# Designing a minibinder against a Vibrio WGR domain-containing protein

A tryptophan, the second of two near the end of the chain, marks the binding site on this WGR domain-containing protein from Vibrio. The site takes in this looping tail and the edge of a nearby β-sheet. The effects described here come from structure prediction, as do the structures themselves, and real binding may differ.

Target sequence: MGTTFSITHKRFLHSGGTKDYDFVLVECGTKAQSYLIRRWGKVRTKGQLKIDVFRNPMLAKGMLKTEERKREAKDYHQDDITMYSADFLDDAVSRVRECLPYSTSSNVLDDLIGEIQADIKKGVVTINVPSEPVASVPQTKHKDWGLWA

Starting binder, 63 residues: GEVKVIDLDSRDEFADLQERLLYAAFSSYKRVRIRRRRERGDEYYYVYIDGKLKYILRLRERR

In the starting model, the binder's helix and sheet meet the target's tail at W145 and W148, while the binder's second strand pairs with the target strand running from D79 to M83. Each candidate carries a few binder edits and is compared with the template, meaning the best design so far.

## The tail and the end of the binder's helix

The first candidate combines A24F and Y55F. Binder A24 rests on target W148, while Y55 packs against the target's D144 and W145 and hydrogen-bonds to the tail's backbone. The pair is computed to be about neutral, so the template stands. Both phenylalanines lie against W148, and F24 also reaches target A149. The new packing may offset the hydrogen bonds lost with the tyrosine hydroxyl.

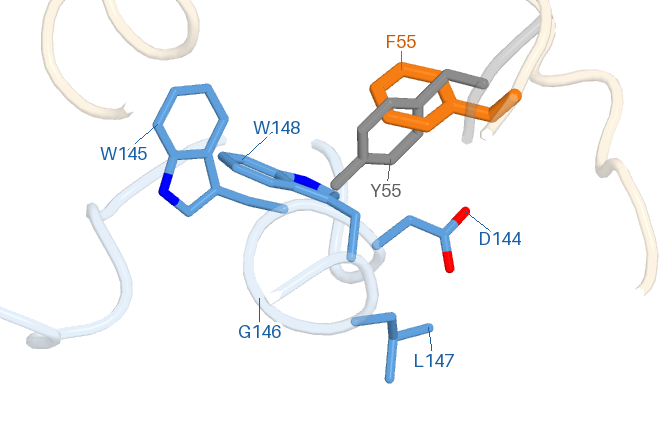
Y55F beside target residues D144 to W148, with the old side chain in gray, the new one in orange and the target in blue. In every panel, a dashed line is a polar contact in that particular model; a bond that most other predictions lack is treated as absent in the text.

Next come L17V and Y29R. Binder L17 lies against the target's T140, H142 and W145, and Y29 hydrogen-bonds to target T4 while packing on T4 and S85. These edits are expected to help, and both enter the template. V17 touches only W145, whereas R29 keeps the bond to T4 and adds a salt bridge to target D87. That charge pairing could explain the gain, though its share cannot be separated from the valine's.

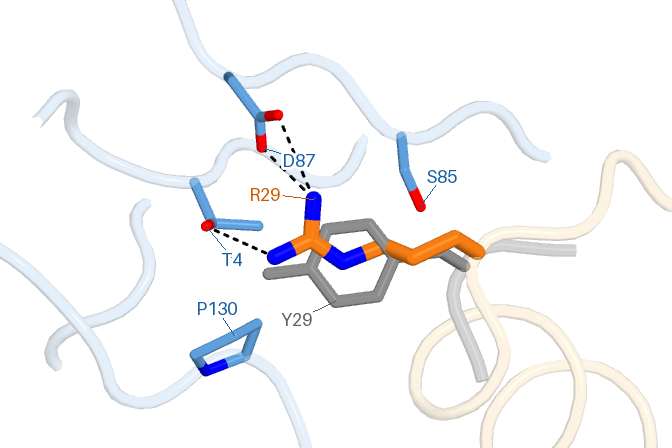
Y29R with the target's T4, S85 and D87.

## The face and edge of the target's sheet

F26L is tried with R33M. The ring of binder F26 covers the target's T4, S6 and M83, and R33 forms a salt bridge with target D80. The combination is computed to be unfavorable and is dropped. No reliable placement emerges for this binder. Leucine has less flat surface to lay on a sheet and methionine has no charge to offer D80, so either edit could be responsible.

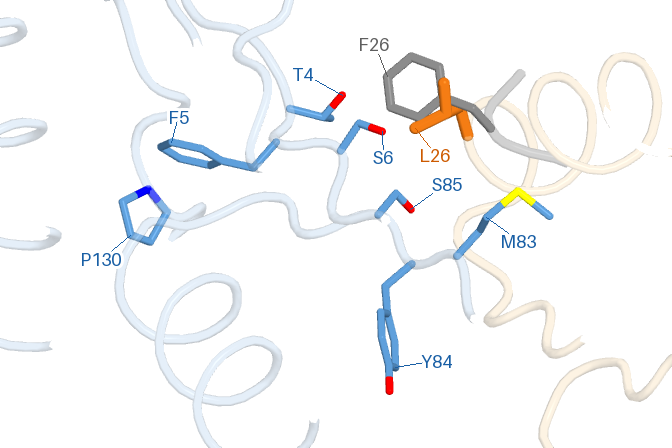
F26L near the target's T4, S6, M83 and S85.

The following candidate carries L22I, S28A and V32L. Binder L22 packs on the target's I81 and M83, S28 has no lasting contact in this template, and V32 pairs with M83 through its backbone alone. The trio is expected to help greatly, and all three edits are kept. L32 retains the backbone pairing and adds side-chain packing on M83, A28 meets target A149, and I22 only grazes target T8 and M83. Better nonpolar coverage of M83 and the tail is a plausible cause. The gain comes even though binder R29 loses its bridge to D87.

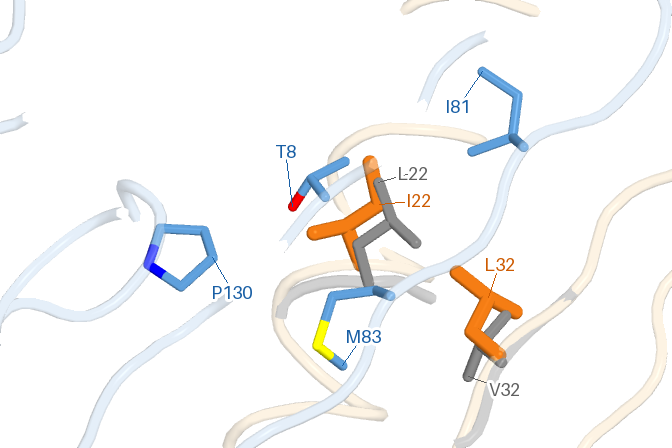
V32L and L22I around the target's T8, I81 and M83.

F26V and L32V then shrink two binder side chains that share target M83, with F26 also spanning the target's T4, S6, S85, V129 and P130. This is computed to be strongly unfavorable, and the template is retained. The model cannot settle on a bound arrangement, probably because two short valines leave this surface poorly covered.

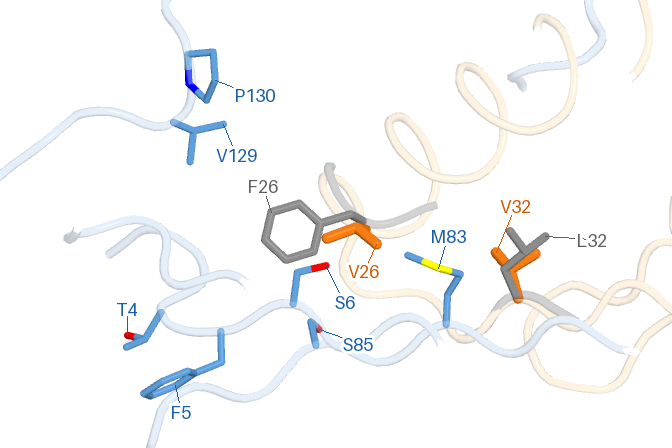
F26V and L32V near the target's T4, S6, M83, S85, V129 and P130.

In another candidate, R33H accompanies I49K. Binder R33 bridges to target D80 and leans on T82, while I49 packs against target W148. The edits are expected to hurt and are not adopted. H33 hydrogen-bonds to D80, and K49 to the backbone of W148 and A149, but binder V17, L21 and A25 lose their packing on the tryptophans. A charged group may be a poor replacement for nonpolar surface beside these rings.

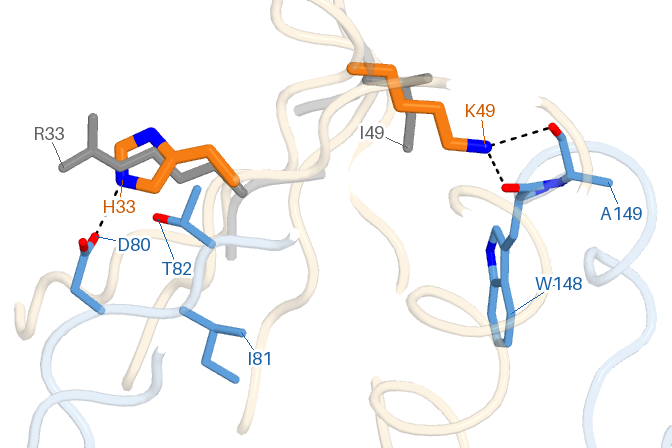
R33H and I49K with the target's D80, T82, W148 and A149.

E13K and R31K alter binder E13, which has no consistent partner here, and R31, which packs on target Y84. No appreciable difference is predicted, and neither edit is carried forward. K13 also finds no partner, while K31 keeps the Y84 contact but places its positive charge near target R95. The binder shifts and sheds some tryptophan packing, and the contacts do not explain why this costs so little.

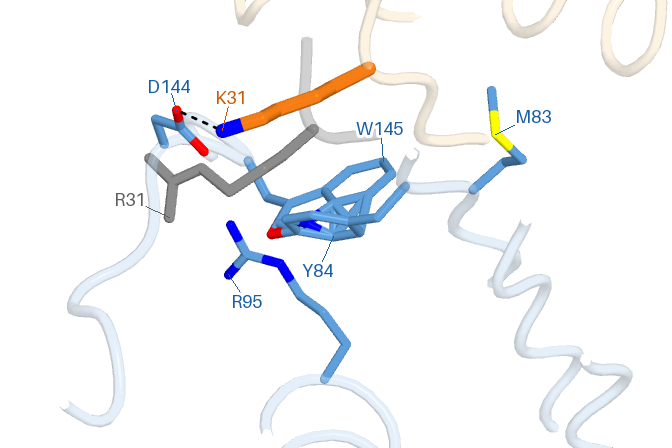
R31K with the target's Y84 and R95.

## Around the two tryptophans

L21V, F26Y and Y55S arrive together. Binder L21 packs on target W145, F26 spreads across the sheet, and Y55 touches both tryptophans and hydrogen-bonds to W148. The computed effect is unfavorable, leaving the template as it was. In a shifted pose, neither V21 nor S55 holds a contact, and Y26 keeps only the target's T4, S6 and M83. Shortening two side chains at the tail is a likely cost, although the added hydroxyl at position 26 may also contribute.

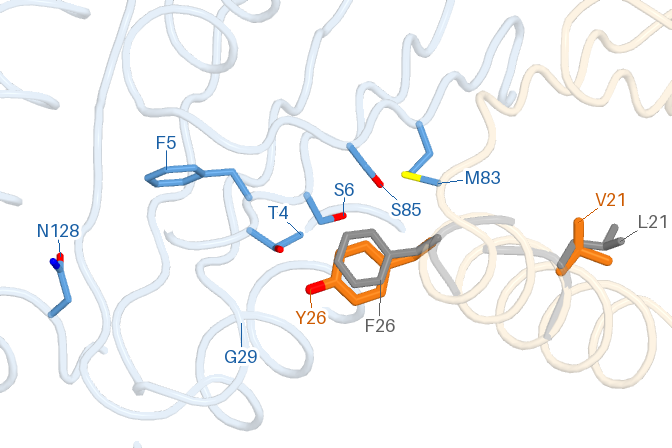
F26Y and L21V, with target residues including T4, S6, M83 and S85.

R33H returns, this time with R20E. Binder R20 lies against target P133, and R33 again pairs with D80. This candidate is computed to be roughly level with the template and does not replace it. E20 makes no lasting contact, while H33 hydrogen-bonds to D80 and packs on D80 and T82. Histidine thus seems tolerable here, which points to I49K as the likelier liability in the earlier pairing.

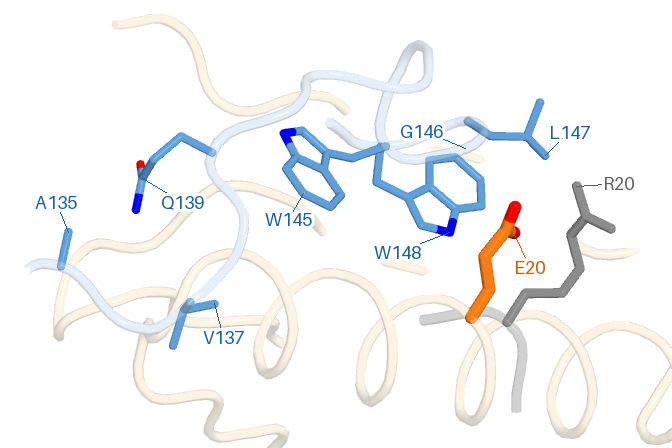
R20E near the target's V137, Q139, W145 and W148.

A28F and K30P act where the binder's helix runs into a loop, with A28 against target A149 and K30 against W148. They are expected to hurt badly and are set aside. The prediction gives no trustworthy complex. A bulky ring might crowd the end of the tail, and proline both removes lysine's long side chain and restricts the loop's backbone.

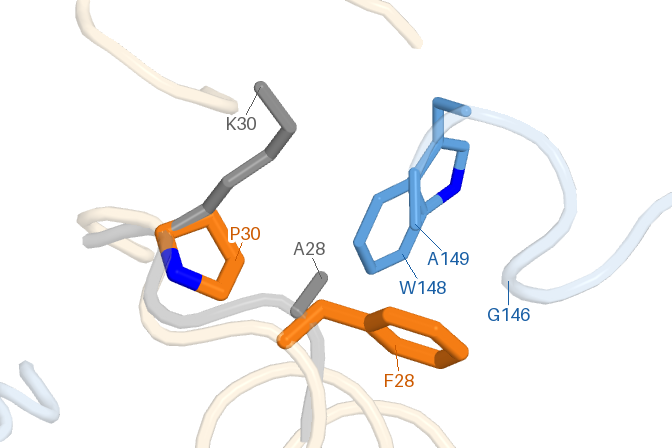
K30P and A28F laid onto the template's pose, beside the target's G146, W148 and A149.

The next edits are F14W, Q18H and L57R. Binder F14 brushes target Q78, Q18 hydrogen-bonds to Q78 and packs on I81, and L57 lies on target W145. Together they are computed to be highly unfavorable, so none is kept. The binder's position becomes too uncertain for contacts to be read. Putting a charge into the nonpolar cluster around W145 is one possible cause, and crowding by the new rings is another.

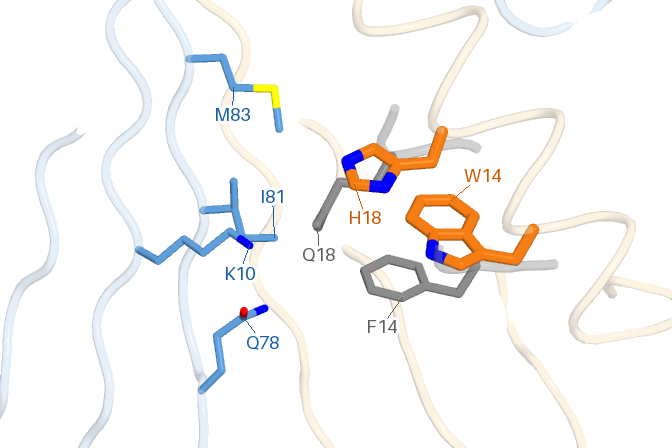
Q18H and F14W near the target's K10, Q78, I81 and M83.

V17L and L32V restore two starting residues. In the template, binder V17 packs on target W145 and L32 on M83. A large unfavorable effect is computed, and the template holds. V32 preserves the backbone pairing but no longer packs on M83, and L17 has no steady partner. The binder shifts, with its I6, A24 and A25 coming away from the tryptophans, and R29 regaining its bridge to D87 does not make up the difference. Both candidates containing L32V fare much worse, which suggests that leucine's reach matters, although neither isolates it.

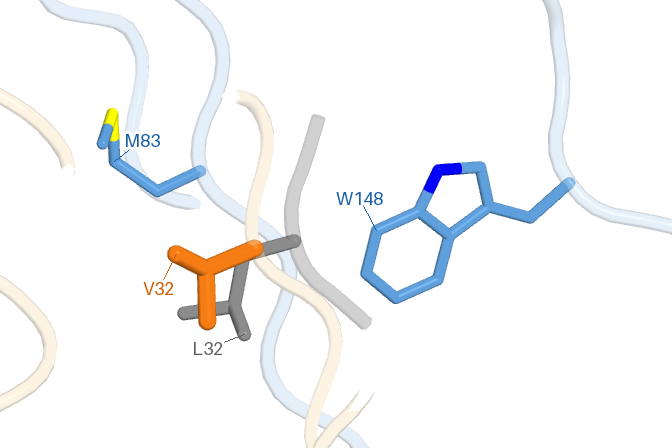
L32V with the target's M83 and W148.

## The polar rim and the paired strands

E19D is paired with R31V. Binder E19 forms a salt bridge with target K61, and R31 packs on target Y84. The result is computed to be favorable, and this candidate becomes the template. D19 trades the bridge for a contact with target P133, while V31 stays on Y84. Valine may suit this spot because it offers packing without a positive charge near target R95, a neighbor of both the starting arginine and the lysine variant. D19 may also play a part.

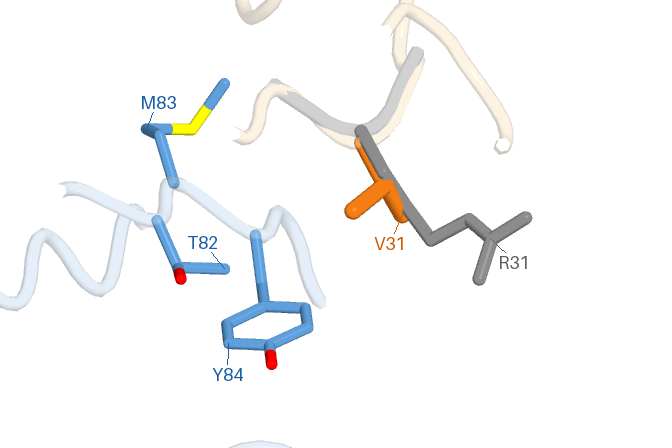
R31V beside the target's T82, M83 and Y84.

Q18V and K52E follow. Binder Q18 hydrogen-bonds to target Q78 and packs on I81, whereas K52 has no regular contact with the target. The pair is expected to help, and both edits are adopted. V18 gives up the hydrogen bond but stays on I81, and E52 remains without a partner. As the pose shifts, binder I34 gains packing on I81, R36 on Q78 and F26 on target F5, though F26 leaves P130. A small nonpolar residue may let the binder sit more snugly on the strand, but an indirect effect of E52 cannot be excluded.

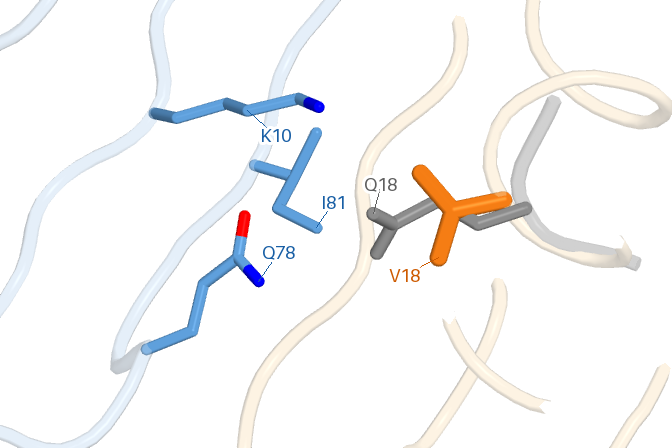
Q18V with the target's K10, Q78 and I81.

A further candidate brings R33N, I34M and I49Y. Binder R33 bridges to target D80, I34 pairs with and packs on target I81, and I49 lies on W148. The set is expected to hurt and is discarded. M34 keeps the I81 contacts, but N33 bonds to target T82 instead of D80, and Y49 has no stable contact. The binder moves, and its I6 and V17 lose W145. The losses at D80 and at the tail could each contribute.

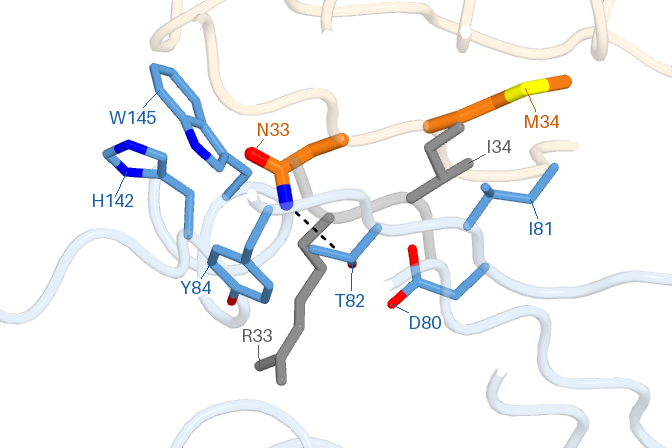
R33N and I34M with target residues including D80, I81 and T82.

A15E, R20M and K54R are tested together. Binder A15 makes no lasting contact, R20 bonds to the backbone of target P138 and packs on P138 and T140, and K54 rests on W148. The edits are expected neither to help nor to hurt appreciably, so the template remains. E15 bridges to target R69 but also sits near the like-charged E72, M20 packs on W145, and R54 stays on W148. These gains and losses may simply cancel.

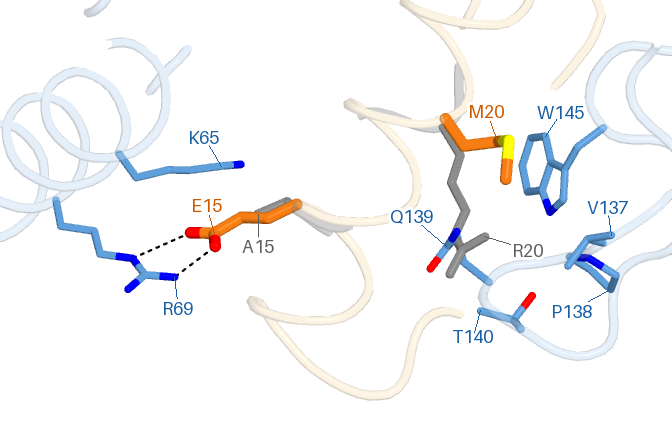
R20M and A15E with the target's R69, P138, T140 and W145.

## The resulting design

The best design overall is the template formed by the Q18V and K52E candidate, which also carries L17V, E19D, L22I, S28A, Y29R, R31V and V32L. It is computed to be far more favorable than the starting binder, and its interface is predicted with confidence.

Final binder: GEVKVIDLDSRDEFADVVDRLIYAAFSARKVLRIRRRRERGDEYYYVYIDGELKYILRLRERR

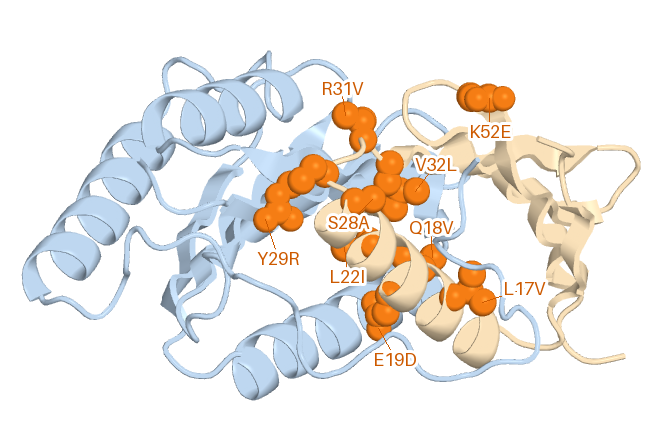
The whole final complex, with the target in pale blue, the binder in pale orange and the side chains that differ from the start as orange spheres.

## What the target asks of a binder

The predictions favor a binder that holds the sheet and the tail at once, although edits always came in groups and the preference at any one position is an inference. On the sheet, binder positions 32, 34 and 36 pair their backbones with the target's M83, I81 and D79. The favored side chains are phenylalanine at 26 across target T4, S6 and M83, leucine at 32 on M83, and compact nonpolar residues at 18 and 31 against target I81 and Y84. Position 33 suits a partner for target D80, either arginine or histidine.

At the tail, the predictions favor mostly nonpolar packing, with binder I6, V17, L21 and L57 on W145, and A24, I49 and the long side chain of K30 on W148. An aromatic residue at 55 completes the cluster, and its hydroxyl appears dispensable, at least alongside A24F. Position 20 tolerates varied chemistry, and extra salt bridges at the rim do not reliably help.

The edits to avoid, judging by the candidates that contain them, are replacing F26, shortening 21, 32 or 55, putting a charge at 49 or 57, and combining bulk at 28 with proline at 30.